User: The target is a phosphoesterase from a Spirochaetaceae bacterium.

Target sequence: MKIAIISDIHDNVWNLRSVLAVLDDADAMLCCGDLCAPFMVARLVDGFGSRPIHIVFGNNDGDLYRITEAASKFDNVQLHGELFSGRLGGRSFVATHYDTVAAAIDTSKADVVCYGHNHQYALERNANSWVINPGAVMGYTPAGNKEIPVSYVIYDTDLHLAEGRQIGNGNRCGSRPEPLPGPADQASGAHSG

Starting minibinder sequence: MEELKKRIRARKSKNGNYVLSLRPGLTVKKFYYDEETGKLVAEVRDGDETVTLEFSEEEIEDL

The two are predicted to dock like this:
Amino acid sequence: MKIAIISDIHDNVWNLRSVLAVLDDADAMLCCGDLCAPFMVARLVDGFGSRPIHIVFGNNDGDLYRITEAASKFDNVQLHGELFSGRLGGRSFVATHYDTVAAAIDTSKADVVCYGHNHQYALERNANSWVINPGAVMGYTPAGNKEIPVSYVIYDTDLHLAEGRQIGNGNRCGSRPEPLPGPADQASGAHSG
Amino acid sequence: MEELKKRIRARKSKNGNYVLSLRPGLTVKKFYYDEETGKLVAEVRDGDETVTLEFSEEEIEDL
Repeated sequence: MKIAIISDIHDNVWNLRSVLAVLDDADAMLCCGDLCAPFMVARLVDGFGSRPIHIVFGNNDGDLYRITEAASKFDNVQLHGELFSGRLGGRSFVATHYDTVAAAIDTSKADVVCYGHNHQYALERNANSWVINPGAVMGYTPAGNKEIPVSYVIYDTDLHLAEGRQIGNGNRCGSRPEPLPGPADQASGAHSG
Repeated sequence: MEELKKRIRARKSKNGNYVLSLRPGLTVKKFYYDEETGKLVAEVRDGDETVTLEFSEEEIEDL
């Protein structure tokens, strides 16, 4: 089965819609946290339908009572607190929001280790285990206060293969980025250093 | 560069979203559609090296 792995949505309903629109081949979802608002649960279901959705909490998932209440309306949504440890499609998973927690996990004990939090896409194989940060659905990183590509990962449990994906829509794939004009004496070369 | 390009698949969804599929160890720093050339342009990092790749419409697969 194919597992869509996402994280760090931060209430970006627009980017979430774009990601969900390209997940038709996924059988289940694992979200590594930072939804953040309770209404994001329904937004996940709107685009993923009745397919299983697994969620761990991130540090910005503040209203846990109302997130839990929202999730209780949907039979296909499972909340795992701050740590998921279980099996999906016959593979062992450990999922946590925090990169520091993921770094302390003995990867030899799981087929897949998933995390998020730092908004840094990473897809790495460590011996027989995958270590995956799907990046941020938000398309933004606080480190440097900048836009980043929207990303997610597809993991195939049958093949034990993971594929990273970066997404854009027609509006985001517009004209080539150009440097902003600086003060009146600046030229494009002023930013090449 | 042609070898790195084989590790990346450019795709388009039914609703017009562009998707880059990457083998492990690669990251995309940014990508955009260049209206002047009619190509998708991707800035891809492989380890310490960053390379710019272009994908023509013929190289874009259906998702």

All structures and binding outcomes here are computational estimates, with outcomes judged from predicted interface scores and nothing measured.

What does F31→L do in the binder's third strand?

Advisor: The variant is level with the starting design by the score. Neither has a reliably predicted placement on the target, so the smaller hydrophobic side chain cannot be judged by its contacts. The starting design remains the parent.

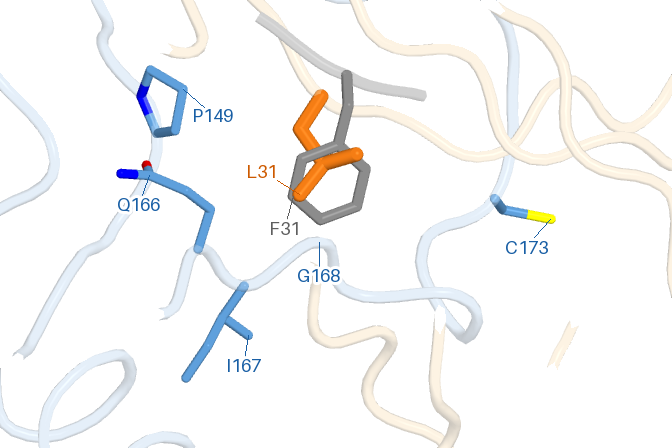
F31→L near target Q166, I167 and G168, with the old side chain gray, the new one orange and target residues blue. The close-ups each come from a single predicted structure, whose polar contacts are dashed; the text goes by what most predictions agree on, which may be fewer bonds.

User: And L26→F, in the same strand?

Advisor: The score shows no real difference. With the aromatic ring added, the binder's placement is still uncertain, and the parent stays.

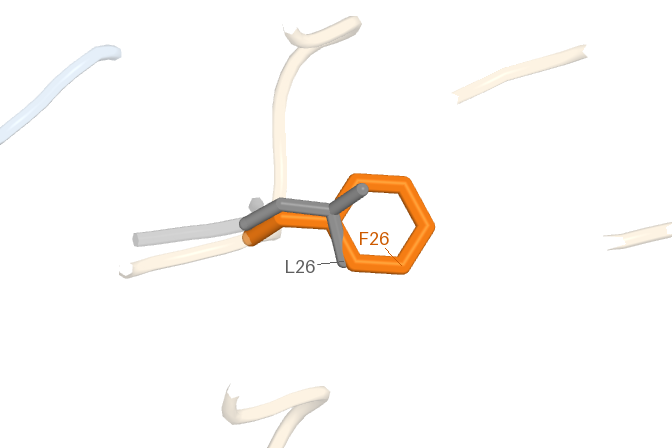
L26→F, with no target residue near enough to draw.

User: What about Y18→F in the second strand?

Advisor: It ties with the parent by the score and is set aside. The change removes a hydroxyl, but without a dependable model of the complex, that says little about what the position needs.

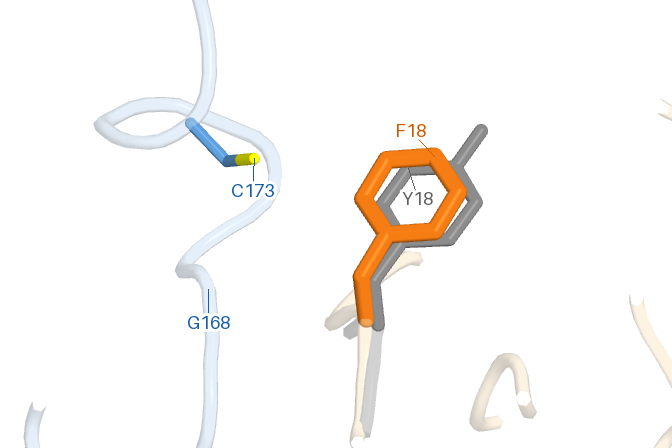
Y18→F with target G168 and C173.

User: What happens with F31→M?

Advisor: This variant is superior by the score and becomes the parent. A credible placement now emerges, with binder M31 against target I167. Flexible methionine may settle against that hydrophobic strand residue more easily than a rigid ring or branched leucine.

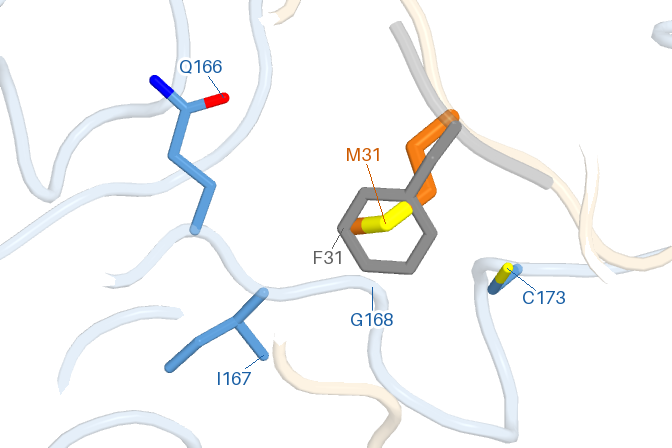
F31→M with target Q166, I167, G168 and C173.

User: How do the loop changes K14→Y and E35→R fare with S21→N in the second strand?

Advisor: By the score they are far inferior, so the parent stays. In the parent, binder S21 rests on target E163, binder E35 meets target S175, and binder K14 has no lasting partner. The variant has no reliable placement. Reversing the charge at 35 near an arginine-bearing target loop could hurt, but no change is tested alone.

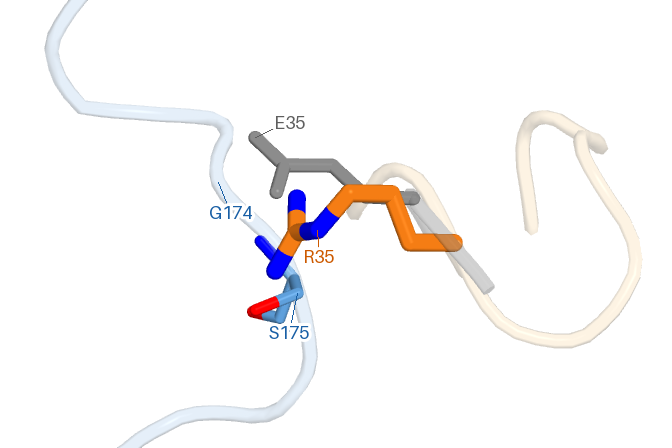
E35→R near target G174 and S175, with the variant overlaid on the earlier design's pose.

User: What about K30→N in the third strand, with L63→F at the binder's end?

Advisor: The pair is superior by the score, and both carry forward. Binder position 30 still only grazes target P149 and P177, while F63 offers a larger hydrophobic surface to the same helix residue, target V22. Elsewhere, binder N17 gains a hydrogen bond to target S18, and binder V19 settles against target I167. Either change could be responsible.

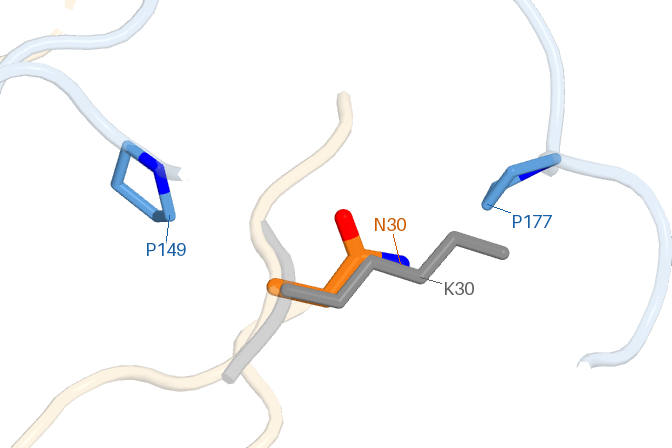
K30→N with target P149 and P177.

User: Does the loop change S56→T matter?

Advisor: The score is about unchanged, and the parent stays. Neither side chain touches the target consistently, so the extra methyl has no evident partner. Binder M31 loses contact with target Q166 at no apparent cost.

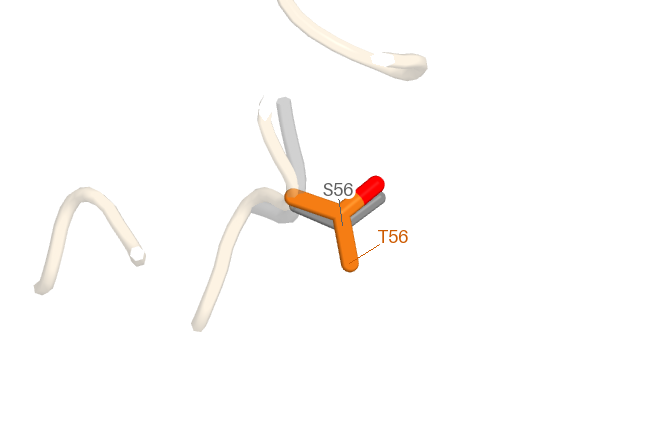
S56→T, with no target residue close enough to show.

User: And N15→D, also in a loop?

Advisor: It is superior by the score, giving a new parent. Both side chains merely brush target A21, although binder M31 now also reaches target C173. The local contacts do not explain why a negative charge helps.

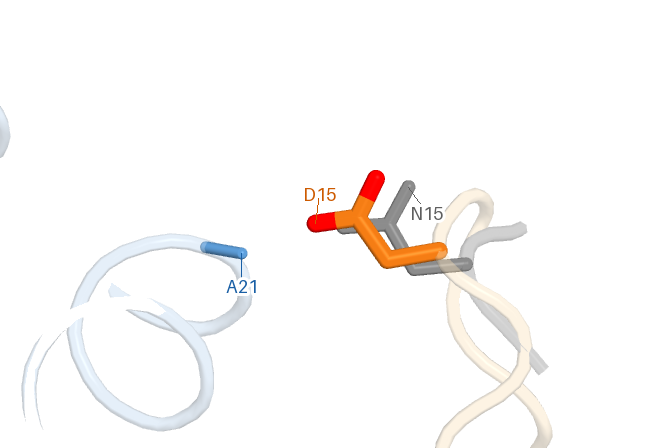
N15→D beside target A21.

User: What comes of combining S21→Q, M31→F and E35→T?

Advisor: The score rates this variant inferior, and it is dropped. Binder Q21 adds a hydrogen bond to target E163 and contact with R165. Binder F31 keeps target I167, trading C173 for Q166 and G168. Binder position 35 shifts its faint contact from target G174 to R172 and C173.

Binder D34 also loses its salt bridge to target R176, which may outweigh the gains, even though binder R11 is no longer close to the like-charged target R165. No single change can be blamed.

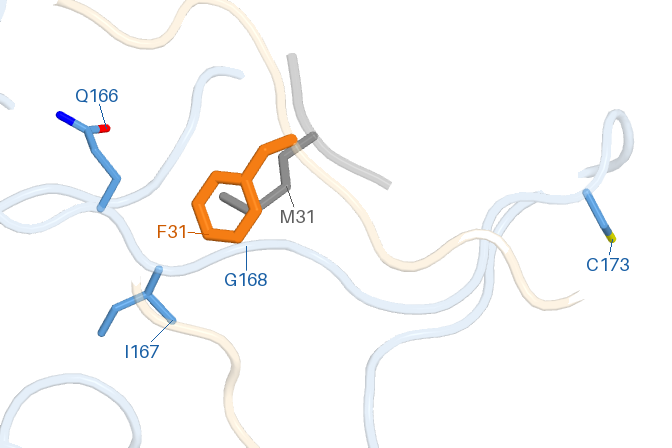
M31→F with target Q166, I167, G168 and C173.

User: How about L20→A in the second strand, with E35→D?

Advisor: Together they are inferior by the score, so neither is kept. Binder position 20 retains its backbone hydrogen bond to target Q166, and D35 sits more firmly on target G174. Binder F63 gains target R165, while binder M31 loses target C173. Trimming leucine may weaken the strand's hydrophobic support, though that is not isolated here.

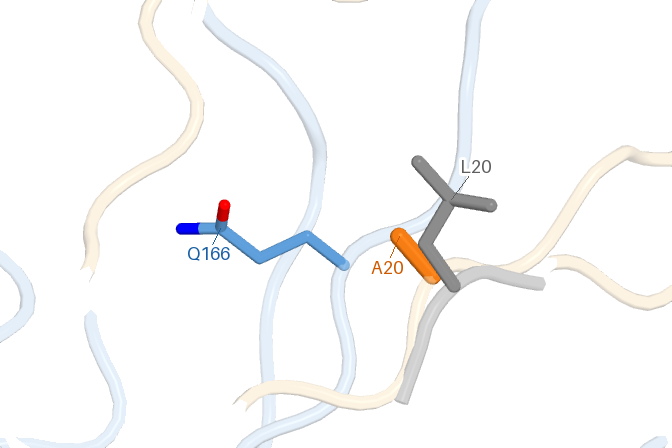
L20→A beside target Q166.

User: What does Y33→R do in the third strand?

Advisor: The result is superior by the score and becomes the parent. Binder Y33 lies against target C173 and shares a backbone hydrogen bond with it, whereas R33 pairs with the backbone of target G170.

Its neighbors find new partners too. Binder N30 takes over target C173 from M31 and hydrogen-bonds to its backbone, and binder Y32 moves from target R176 and P177 to R172. The benefit plausibly comes from this rearranged fit along the target loop, since the arginine forms no salt bridge with the target.

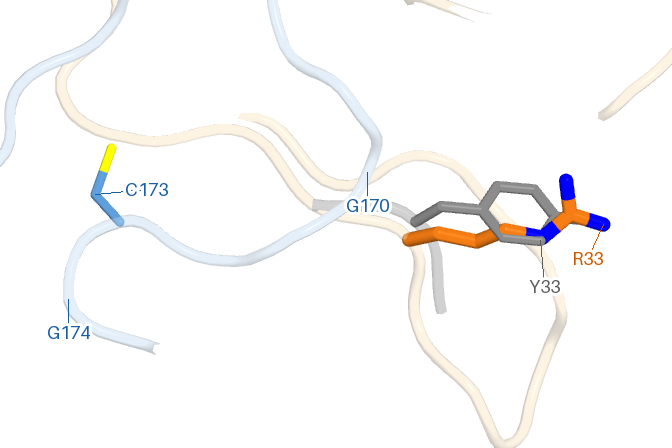
Y33→R with target G170, C173 and G174.

User: And L20→R on its own?

Advisor: That is far inferior by the score, and the parent stands. Leucine's backbone bonds to target Q166, but with arginine the binder cannot be placed reliably. A buried charge or repulsion from target R165 might disturb the strand pairing. Together with the alanine variant, this suggests a need for hydrophobic bulk.

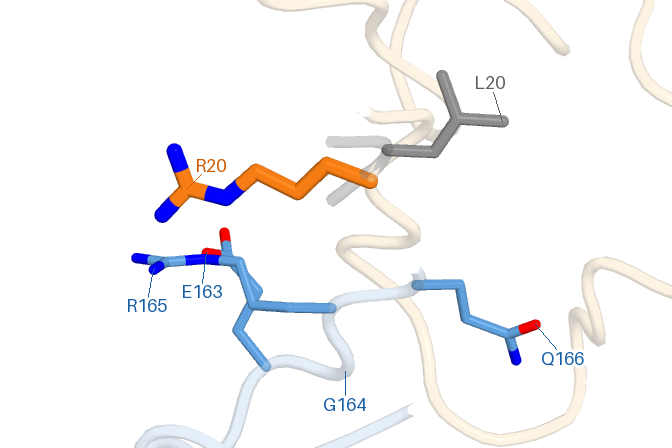
L20→R near target E163 to Q166, with the variant superimposed on the earlier design's pose.

User: What about the strand changes Y18→Q, S21→D and T27→A?

Advisor: The score marks the trio as far inferior, and none is kept. In the parent, binder Y18 bonds to the target G168 backbone and lies against N169 and G170. Binder S21 meets target E163, and binder T27 skims target Y121 and Q166. The variant's placement is uncertain. Losing the ring and putting an acid beside target E163 are both plausible causes.

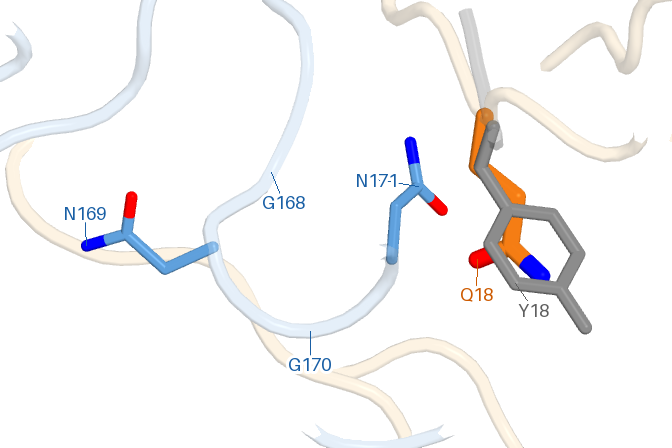
Y18→Q with target G168, N169, G170 and N171.

User: How does the loop change P24→A do with L26→V and N30→D?

Advisor: By the score this combination is superior, and all three enter the parent. Their own contacts persist: binder A24 with target L123 and W130, V26 lightly with target Y121, and D30 with target R172 and C173, including the bond to the latter's backbone.

Binder N17, L22 and T27 gain contact with target G168, G164 and Y121, respectively. Smaller side chains may allow a closer fit, and aspartate may suit the positive target R172, but the credit is shared.

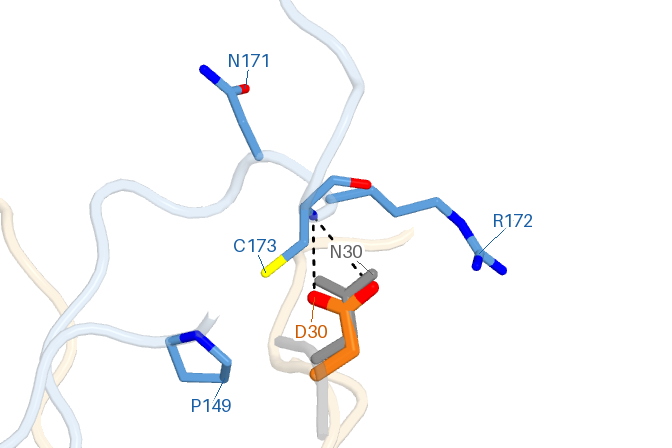
N30→D with target P149, N171, R172 and C173.

User: What happens with Y18→L?

Advisor: It proves far inferior by the score, leaving the parent in place. The backbone bond to target G168 survives, but leucine loses tyrosine's contact with target N169 and G170. Binder D30 loses target R172 and its bond to C173, and binder N17 leaves target G168.

New contacts from binder M31 to target G168, and from binder Y32 and R33 to target G174, apparently fail to compensate. A flat ring may hold this glycine-rich loop in position, which also fits the glutamine variant.

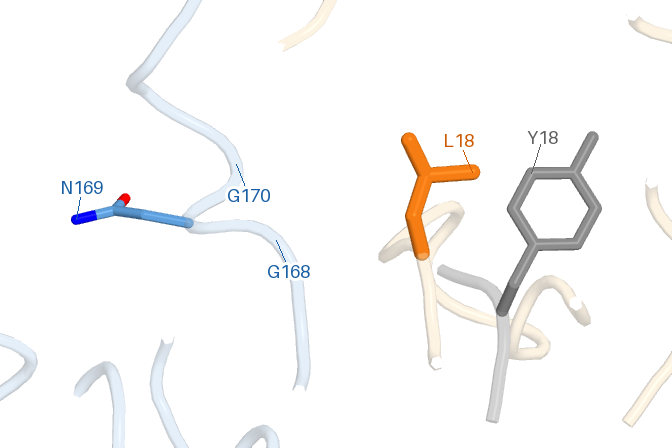
Y18→L with target G168, N169 and G170.

User: And the strand changes L22→E and Y32→F?

Advisor: The variant is inferior by the score and is not retained. Binder E22 keeps the backbone bond to target G164 but loses leucine's snug contact there. Lacking the hydroxyl, binder F32 still touches target R172 but loses the hydrogen bond, and exchanges target N171 for G174 and R176.

Binder N17, V19 and S21 also lose interactions with target G168, I167 and E163, respectively. Either change could be loosening the fit.

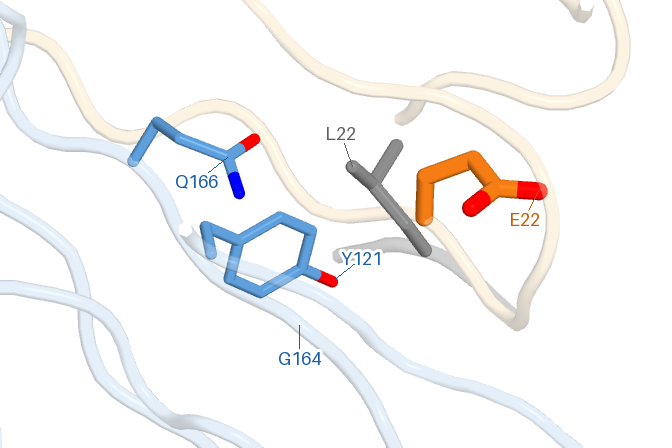
L22→E with target Y121, G164 and Q166.

User: What about N17→H in the second strand, with Y32→S?

Advisor: This pair is far inferior by the score, so the parent stays. Binder H17 keeps the hydrogen bond to target S18 and contact with I167, exchanging G168 for packing on S18 and N169. Small S32 still touches target R172 but loses that hydrogen bond and the N171 contact.

Binder E43 also loses its salt bridge to target R172, while binder V28 gains a backbone bond to target Q166. A weaker hold on that arginine is a plausible cause, though histidine may contribute.

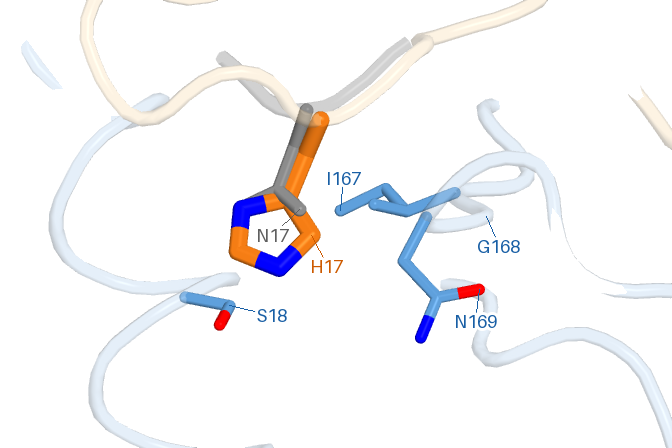
N17→H with target S18, I167, G168 and N169.

User: Which design is best overall, and what does this target want?

Advisor: The best carries N15→D, P24→A, L26→V, K30→D, F31→M, Y33→R and L63→F. It is far superior to the start by the score, with a confidently predicted interface.

Final sequence: MEELKKRIRARKSKDGNYVLSLRAGVTVKDMYRDEETGKLVAEVRDGDETVTLEFSEEEIEDF

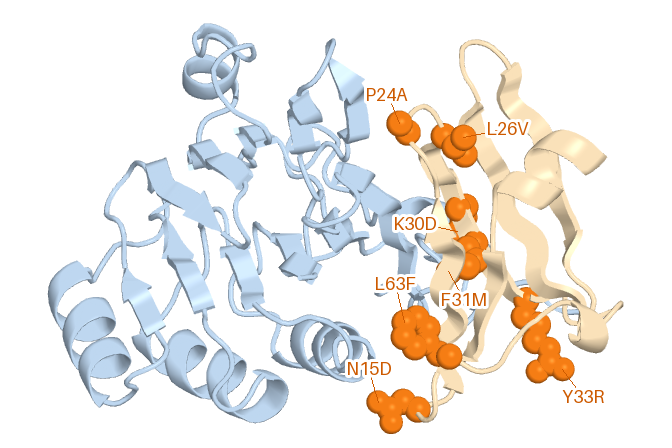
The final complex, with the target pale blue, the binder pale orange and side chains that differ from the start as orange spheres.

The predictions favor strand pairing, with the backbones of binder Y18, L20 and L22 bonded to target G168, Q166 and G164. They favor a ring at 18 and hydrophobic bulk at 20, and probably at 22. Binder V19 and flexible M31 cover target I167, while binder A24 meets target L123 and W130, and binder F63 meets target V22.

Polar contacts flank this core. Binder N17 bonds to target S18, small S21 to target E163 and R165, and R11 forms a salt bridge with target E163. Binder D30, Y32 and E43 surround target R172, suggesting a preference for acids and a hydrogen-bonding ring, while R33 pairs with the target G170 backbone.

The predictions argue most clearly against leucine at binder position 18 and arginine at 20. Replacing binder S21, L22, Y32 or E35 also looks unfavorable, though that evidence comes only from combined changes.